Fitting a nanobody to a Hint domain-containing protein from Thioclava

A surface built from glycine-rich loops, tyrosines and scattered charges poses a mixed chemical problem. Its polar groups need new partners when a binder displaces their water, while its nonpolar parts call for a close fit. The site considered here, on a Hint domain-containing protein from Thioclava, is such a surface, and the binder is a nanobody. All the structures and binding outcomes that follow are computed predictions, not measurements.

The target sequence is: MEKQAATIVYGLDTAGGAQGVRSAEMVSAVAGIAQGAQIRTLEGDLPIEYLGPGDRIVTRSGMRVLRAVSVQQADRDVLCVTAGSIGHGRPQGPLYVGARTRLRVSGWRAEALYGAAEAEIEAARLCDGTLVQAVSGRSIYLYMLHFDAPETVFAEGVEVAAATVDQPAERA

The starting nanobody is: DVQLQESGGGLVQAGGSLRLSCAASGSVSSFASMGWWRQAPGKEREFVARIYNDGNTVLADSVKGRFTISIDSAENTLALQMNRLKPEDTAVYYCFASRDEKYWGQGTQVTVSS

Structure prediction before any mutation:
Amino acid sequence: MEKQAATIVYGLDTAGGAQGVRSAEMVSAVAGIAQGAQIRTLEGDLPIEYLGPGDRIVTRSGMRVLRAVSVQQADRDVLCVTAGSIGHGRPQGPLYVGARTRLRVSGWRAEALYGAAEAEIEAARLCDGTLVQAVSGRSIYLYMLHFDAPETVFAEGVEVAAATVDQPAERA
Amino acid sequence: DVQLQESGGGLVQAGGSLRLSCAASGSVSSFASMGWWRQAPGKEREFVARIYNDGNTVLADSVKGRFTISIDSAENTLALQMNRLKPEDTAVYYCFASRDEKYWGQGTQVTVSS
Repeated sequence: MEKQAATIVYGLDTAGGAQGVRSAEMVSAVAGIAQGAQIRTLEGDLPIEYLGPGDRIVTRSGMRVLRAVSVQQADRDVLCVTAGSIGHGRPQGPLYVGARTRLRVSGWRAEALYGAAEAEIEAARLCDGTLVQAVSGRSIYLYMLHFDAPETVFAEGVEVAAATVDQPAERA
Repeated sequence: DVQLQESGGGLVQAGGSLRLSCAASGSVSSFASMGWWRQAPGKEREFVARIYNDGNTVLADSVKGRFTISIDSAENTLALQMNRLKPEDTAVYYCFASRDEKYWGQGTQVTVSS
């Protein structure tokens, strides 16, 4: 019995051909942004499940072209970051993420936790059981957006680390 | 350098059906995904539907259950079957295809009268 759902990757390749990657075992850690989350794009905010390769995404570094989207189904290790729970009206609506998803925090949270103006932290470390809490009894689709370089996207106004298209070197 | 050409738009009464087609200058199998956006006069563009090369589809909530997206490899076309049309479906419908970048067609008008 497999412990994790299969991951499907939709991506662009250099030959312009379509690609689908079926690898159930590539993702052991639960990271990603849940279906329904509003992602800031050049065309406005869109639910993450509407996005695909070639879309122009607003990132901390400016506009970037989305290279791949990976999708997995998760039934555990998912957190709800409740609306407004991390300050300044953020997230704008409830944001569901995998526990290993890295969020960029700033201000007093970054200072208190790391002594820094900004920091990336796994969502699990924000979990307090009320404002950021585990989700149970639900199966949720989690999306990861992939770019050529490390990027930070905006999900419900929260800065969330994206992935790269590179494969881990240890696997080769 | 990808050319996309939509066809099949027109005038239809509410409750009616229409089928849009999009012809591509290259093989439709060369794209990671294809789909449709629409834009009503004076409004922002709105996502409608996308189909990936493995056949999986995504439809906007506003069209789920009414629209169906498909690829006809033999005809080398993308299709959008639109059923139970409503006046709010009135828009210019744009075909897109994604490969190394996103390519757009020039659009076809769909008008749904009440």

Residues are numbered sequentially along each chain, without an antibody numbering scheme. Each mutant is made from, and compared with, the best design so far, called the current lead. At first this is the starting nanobody, which cannot be placed on the target with confidence.

S30L, in CDR1, is predicted to be favorable for binding. The serine had no reliable placement to compare against, and the leucine makes no consistent contact with the target, so the contacts do not explain the gain. The mutant becomes the current lead.

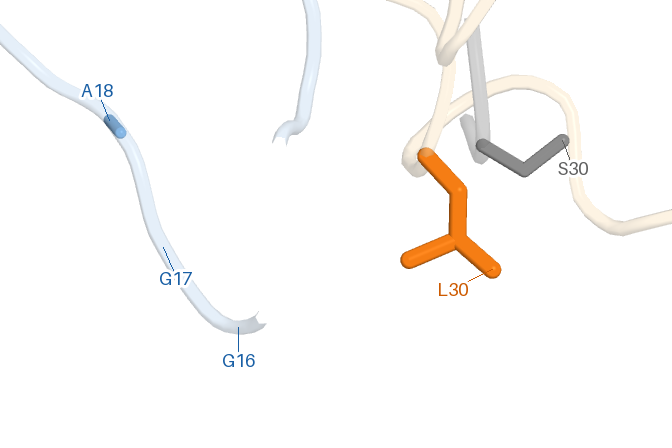
S30L is shown with the old side chain in gray, the new one in orange, and target residues G16, G17 and A18 in blue. These views use one predicted model apiece and draw its polar contacts as dashes; the text follows the consensus of the predictions, so the two can differ.

Predicted affinity for the A32D variant, also in CDR1, goes up sharply. The alanine only grazes target G11, whereas the aspartate rests against target G11 and L12 and hydrogen bonds to the backbone of target D13. A short polar side chain apparently gives CDR1 a defined hold on this loop, which a methyl group cannot supply. The swap is kept.

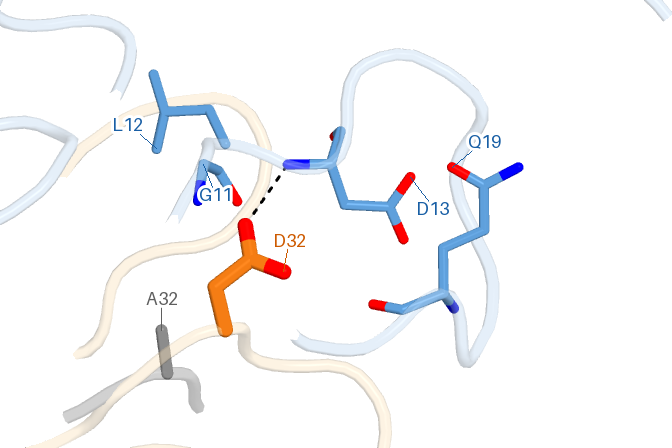
A32D is shown with target G11, L12, D13 and Q19.

If the binder takes on D100T in CDR3, its engagement with the target will likely be impaired. The aspartate lightly touches target L12, D13 and R67, and the threonine brushes only L12 and R67. Such faint contacts offer no clear reason for the loss. The current lead keeps D100.

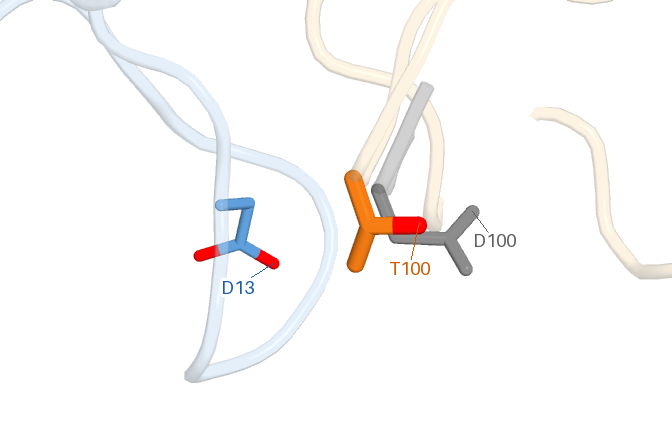
D100T is shown with target D13.

What L30Q and Y52D together do to predicted binding is weaken it greatly. Binder L30 has no lasting contact, but binder Y52, in CDR2, lies against target Y10, and the double mutant has no dependable placement. Replacing an aromatic partner with a carboxylate is a plausible cause, although the effects of the two swaps cannot be separated. Neither is kept.

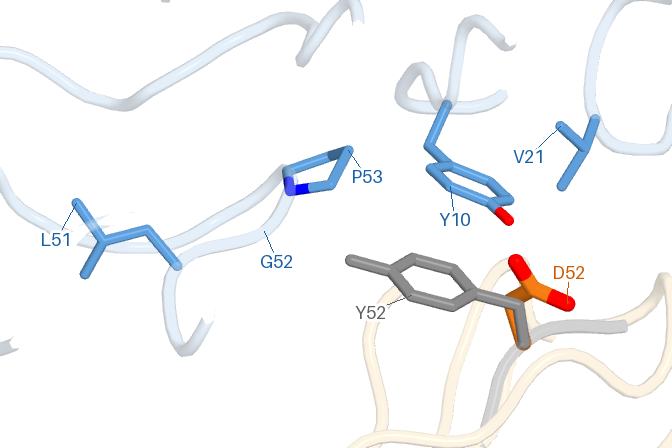
Y52D is laid onto the earlier design's pose, with target Y10, V21, L51, G52 and P53.

Y52E alone is predicted to be strongly unfavorable for binding. Where the tyrosine met target Y10, the mutant offers a charged group, and the model no longer settles on a complex. A carboxylate is costly to strip of water, and this largely nonpolar patch probably gives little in return. The swap is dropped.

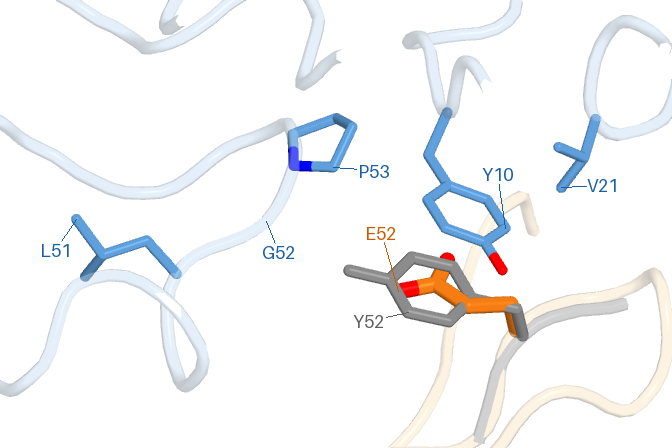
Y52E is laid onto the earlier design's pose, near target Y10, V21 and P53.

Computed affinity for the D32Y variant goes down steeply. The aspartate fitted against target G11 and L12 and bonded to the backbone of target D13, but with tyrosine no convincing arrangement emerges. Since alanine also does much worse than aspartate, the position seems to reward a polar group at short reach, which a bulky phenol cannot provide. Binder D32 stays.

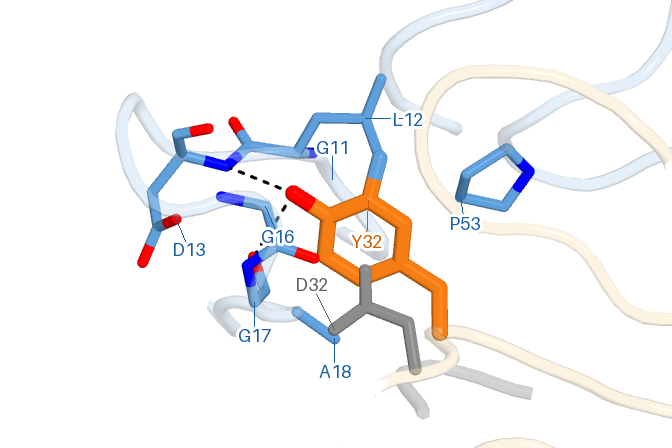
D32Y is shown with target residues including G11, L12, D13 and P53.

If the binder takes on Y52V, its engagement will likely be severely impaired. Valine is nonpolar, yet this mutant too lacks a reliable binding position. Its short, branched side chain probably cannot cover target Y10 as the tyrosine does, which suggests that hydrophobicity without reach is insufficient. The current lead is unchanged.

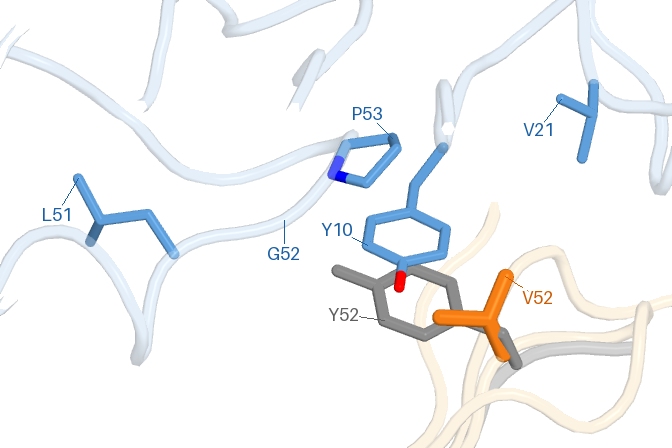
Y52V is shown with target Y10, V21, L51, G52 and P53.

What Y52M does to modelled binding is strengthen it. Methionine preserves the packing against target Y10, and binder D32 gains a contact with target P53. Longer than valine, uncharged unlike glutamate and more flexible than tyrosine, it may cover the ring while letting the neighboring loop settle. This mutant becomes the current lead.

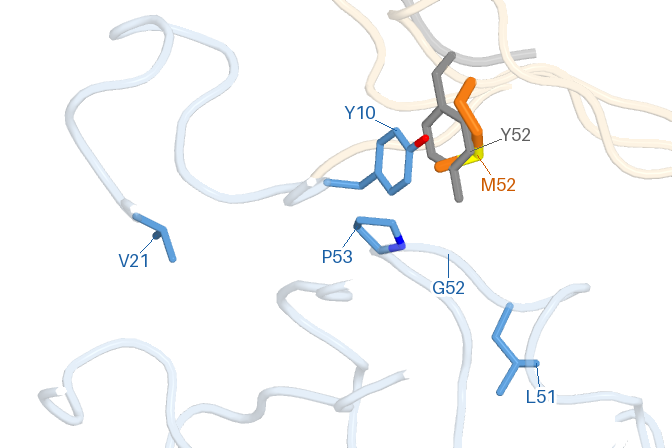
Y52M is shown with target Y10, V21, L51, G52 and P53.

R50H, in CDR2, is expected to be highly unfavorable for binding. The arginine hydrogen bonds to the backbone of target Y50, lies across target G52 and forms a salt bridge with target D55. Histidine is shorter and mostly uncharged at neutral pH, so it probably cannot do the same work, and the mutant cannot be placed reliably. Binder R50 is retained.

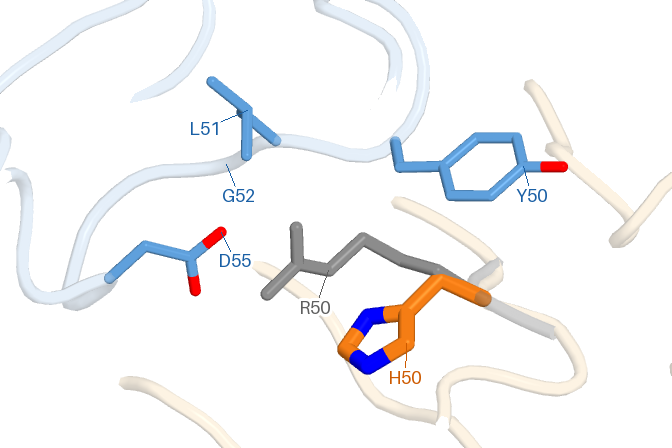
R50H is laid onto the earlier design's pose, with target Y50, L51, G52 and D55.

Predicted affinity for the variant carrying M52F and N56H, both in CDR2, goes up. The phenylalanine meets target Y10, as methionine did, and also target G52, whose lack of a side chain lets a flat ring approach. The histidine only skims target Y10, giving up the asparagine's hydrogen bond to it. Elsewhere, binder R99 gains a backbone-to-backbone hydrogen bond with target G54, while binder D61 loses a backbone hydrogen bond to target Y50. Broader packing may outweigh the losses, but neither swap can be credited alone. Both pass into the current lead.

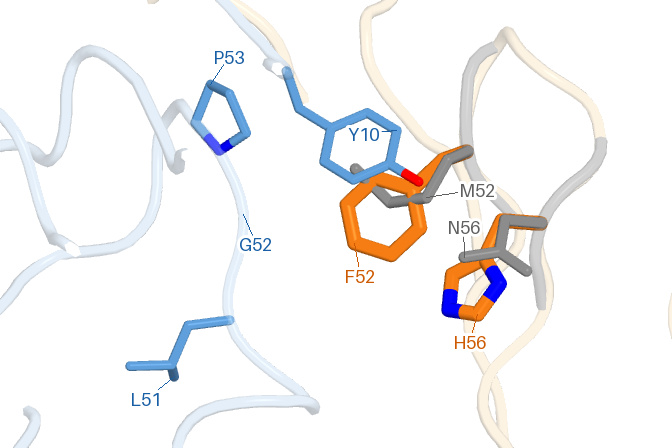
M52F and N56H are shown with target Y10, L51, G52 and P53.

If the binder takes on R50Q, its hold on the target will likely be impaired. The nanobody adopts a different pose, in which the glutamine touches target L42 and bonds to its backbone, in place of the arginine's contacts with target Y50, G52 and D55. An amide can donate hydrogen bonds but cannot form a salt bridge, which may explain the shift. The swap is not kept.

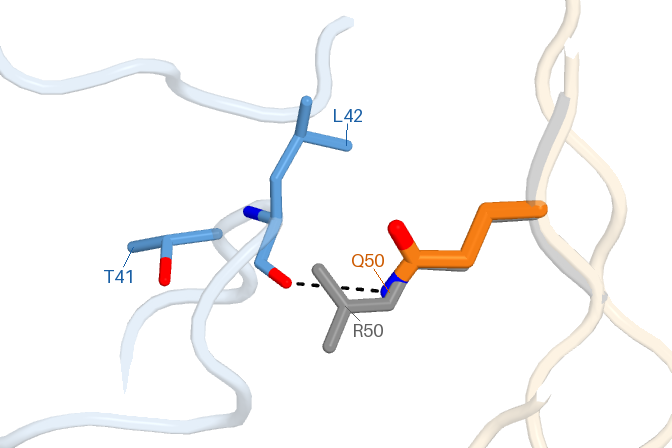
R50Q is shown with the old binder laid onto the new pose, beside target T41 and L42.

What L59G does to predicted binding is leave it about as it is. This CDR2 leucine makes only glancing contact with target Y50, and the glycine forms a backbone hydrogen bond to the same residue. Either the side chain contributes little or the new bond offsets its removal. The current lead keeps L59.

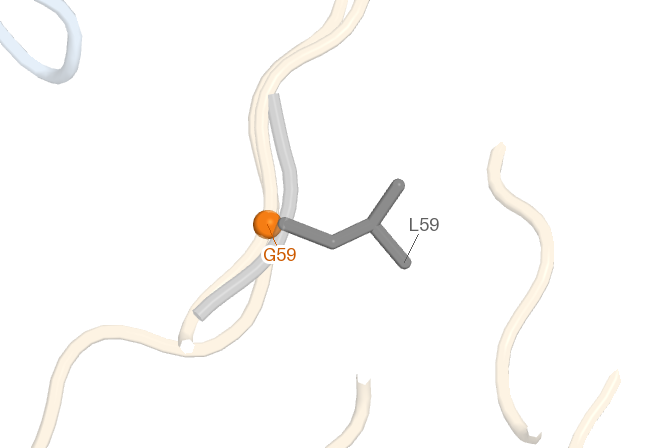
L59G is shown, with no target residue close enough to be drawn.

S98R, in CDR3, is predicted to be very unfavorable for binding. The serine hydrogen bonds to the backbone of target P53, and the arginine mutant finds no well-defined position. A serine must sit close to make that bond, so there is probably little room for a long, charged replacement. The swap is discarded.

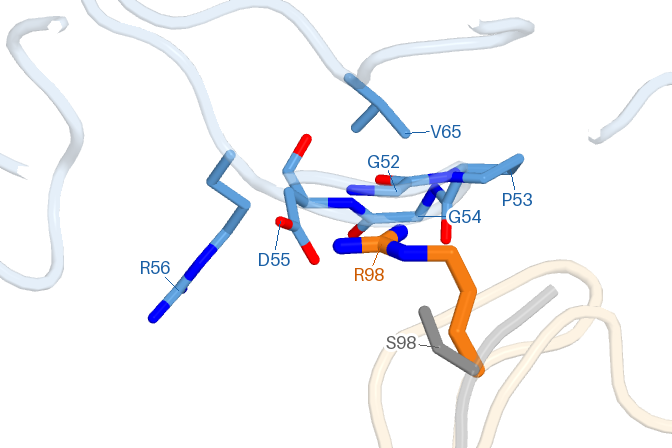
S98R is laid onto the earlier design's pose, with target residues including P53, G54, D55 and R56.

Computed affinity for the variant combining R50H with E101H goes down markedly. The pose changes, and binder H50 leans on target L42 instead of the arginine's partners. In CDR3, binder E101 had slight contact with target G54, while H101 has no stable partner. R50H alone was very damaging in an earlier lead and may account for the result, with no sign of rescue by E101H. Neither swap is carried forward.

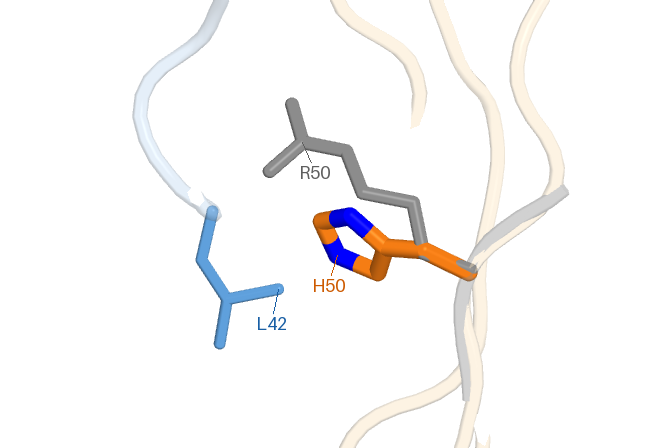
R50H is shown with the old binder laid onto the new pose, beside target L42.

If the binder takes on D100F, its engagement will likely be preserved. Aspartate and phenylalanine alike only brush target G54, V65 and R67, as expected at the rim of an interface. A negative charge thus seems dispensable here, and lost charge is a doubtful explanation for the setback with threonine in an earlier lead. With no clear gain, binder D100 stays.

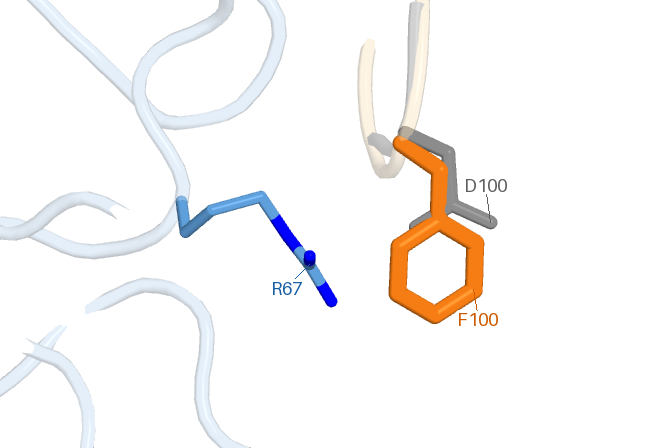
D100F is shown with target R67.

What S98Y does to modelled binding is weaken it. The tyrosine presses against target P53 and G54 but lacks the serine's hydrogen bond. Binder R99 loses its backbone bond to target G54, and binder D32 and V58 lose their packing with target P53 and E49, respectively. Binder H56 gains packing with target Y10 and binder A60 with target Y50, but binder R45 comes near the like charge of target R56. As with arginine, bulk seems to disturb the close approach of CDR3. Binder S98 is retained.

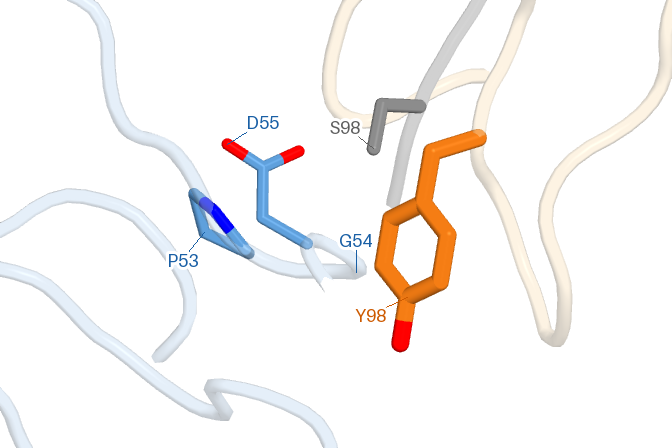
S98Y is shown with target P53, G54 and D55.

L59R is predicted to be roughly neutral for binding. Like the leucine, the arginine scarcely reaches target Y50. Packing between binder F52 and target G52, and between binder V58 and target E49, is lost at no evident cost, a warning against giving any single modelled contact too much weight. The current lead is unchanged.

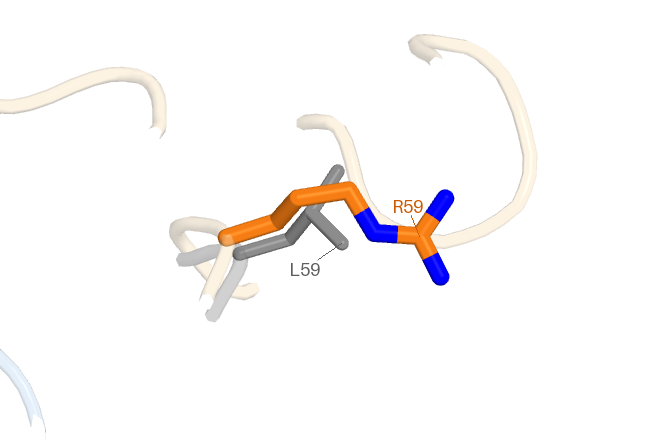
L59R is shown, with no target residue near enough to be drawn.

Predicted affinity for the R50W variant goes down sharply, and the model cannot position it with any certainty. Tryptophan is large but rigid and neutral, so it cannot replace the salt bridge to target D55 and may also miss the backbone of target Y50. Together with histidine and glutamine, it suggests that this position needs arginine's combination of reach and charge. The swap is dropped.

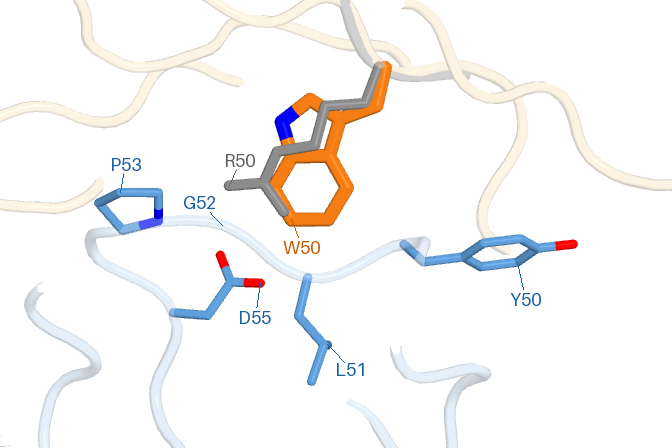
R50W is laid onto the earlier design's pose, with target Y50, L51, G52, P53 and D55.

The best design overall carries S30L, A32D, Y52F and N56H. It has a confidently modelled interface and is predicted to bind far better than the starting nanobody.

Its sequence is: DVQLQESGGGLVQAGGSLRLSCAASGSVSLFDSMGWWRQAPGKEREFVARIFNDGHTVLADSVKGRFTISIDSAENTLALQMNRLKPEDTAVYYCFASRDEKYWGQGTQVTVSS

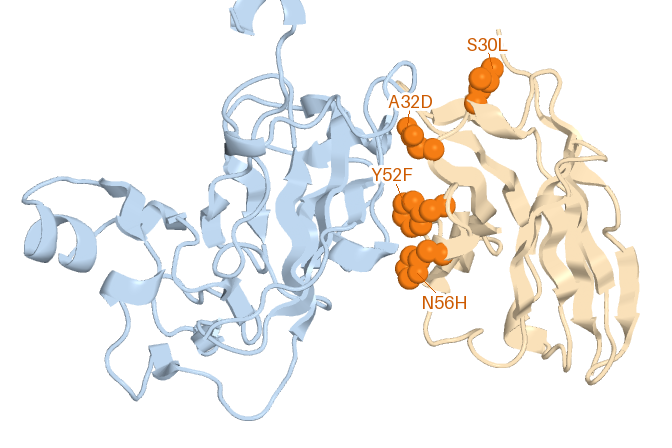
The whole final complex is shown with the target in pale blue, the binder in pale orange and the side chains that differ from the start as orange spheres.

The predictions favor a binder that covers target Y10 and makes hydrogen bonds to the exposed backbone between target Y50 and G54. Binder position 50 is best served by arginine, which joins a backbone bond to a salt bridge with target D55. Binder position 52 favors a sizeable nonpolar side chain, either methionine or phenylalanine, the latter tested only alongside N56H. Short polar side chains suit binder positions 98 and 32, with serine bonding to the backbone of target P53. The aspartate at 32 first bonds to the backbone of target D13, although in the final model its contact is packing against target P53.

Other binder residues support the modelled interface but were never varied. Framework W37 lies against target E43 and L46, framework F47 against target Y50, and binder V58 against target E49 and Y50. Binder D54 touches and hydrogen bonds to target Y10, binder R99 pairs its backbone with that of target G54, and binder K102 forms a salt bridge with target D55.

Binder position 59 tolerates very different side chains without gain, position 100 accepts phenylalanine though threonine fared worse, and the benefit of leucine at 30 remains unexplained. The predictions argue against replacing binder R50, against acidic or short branched side chains at 52, and against bulk at 32 or 98, where the binder approaches the target's backbone closely.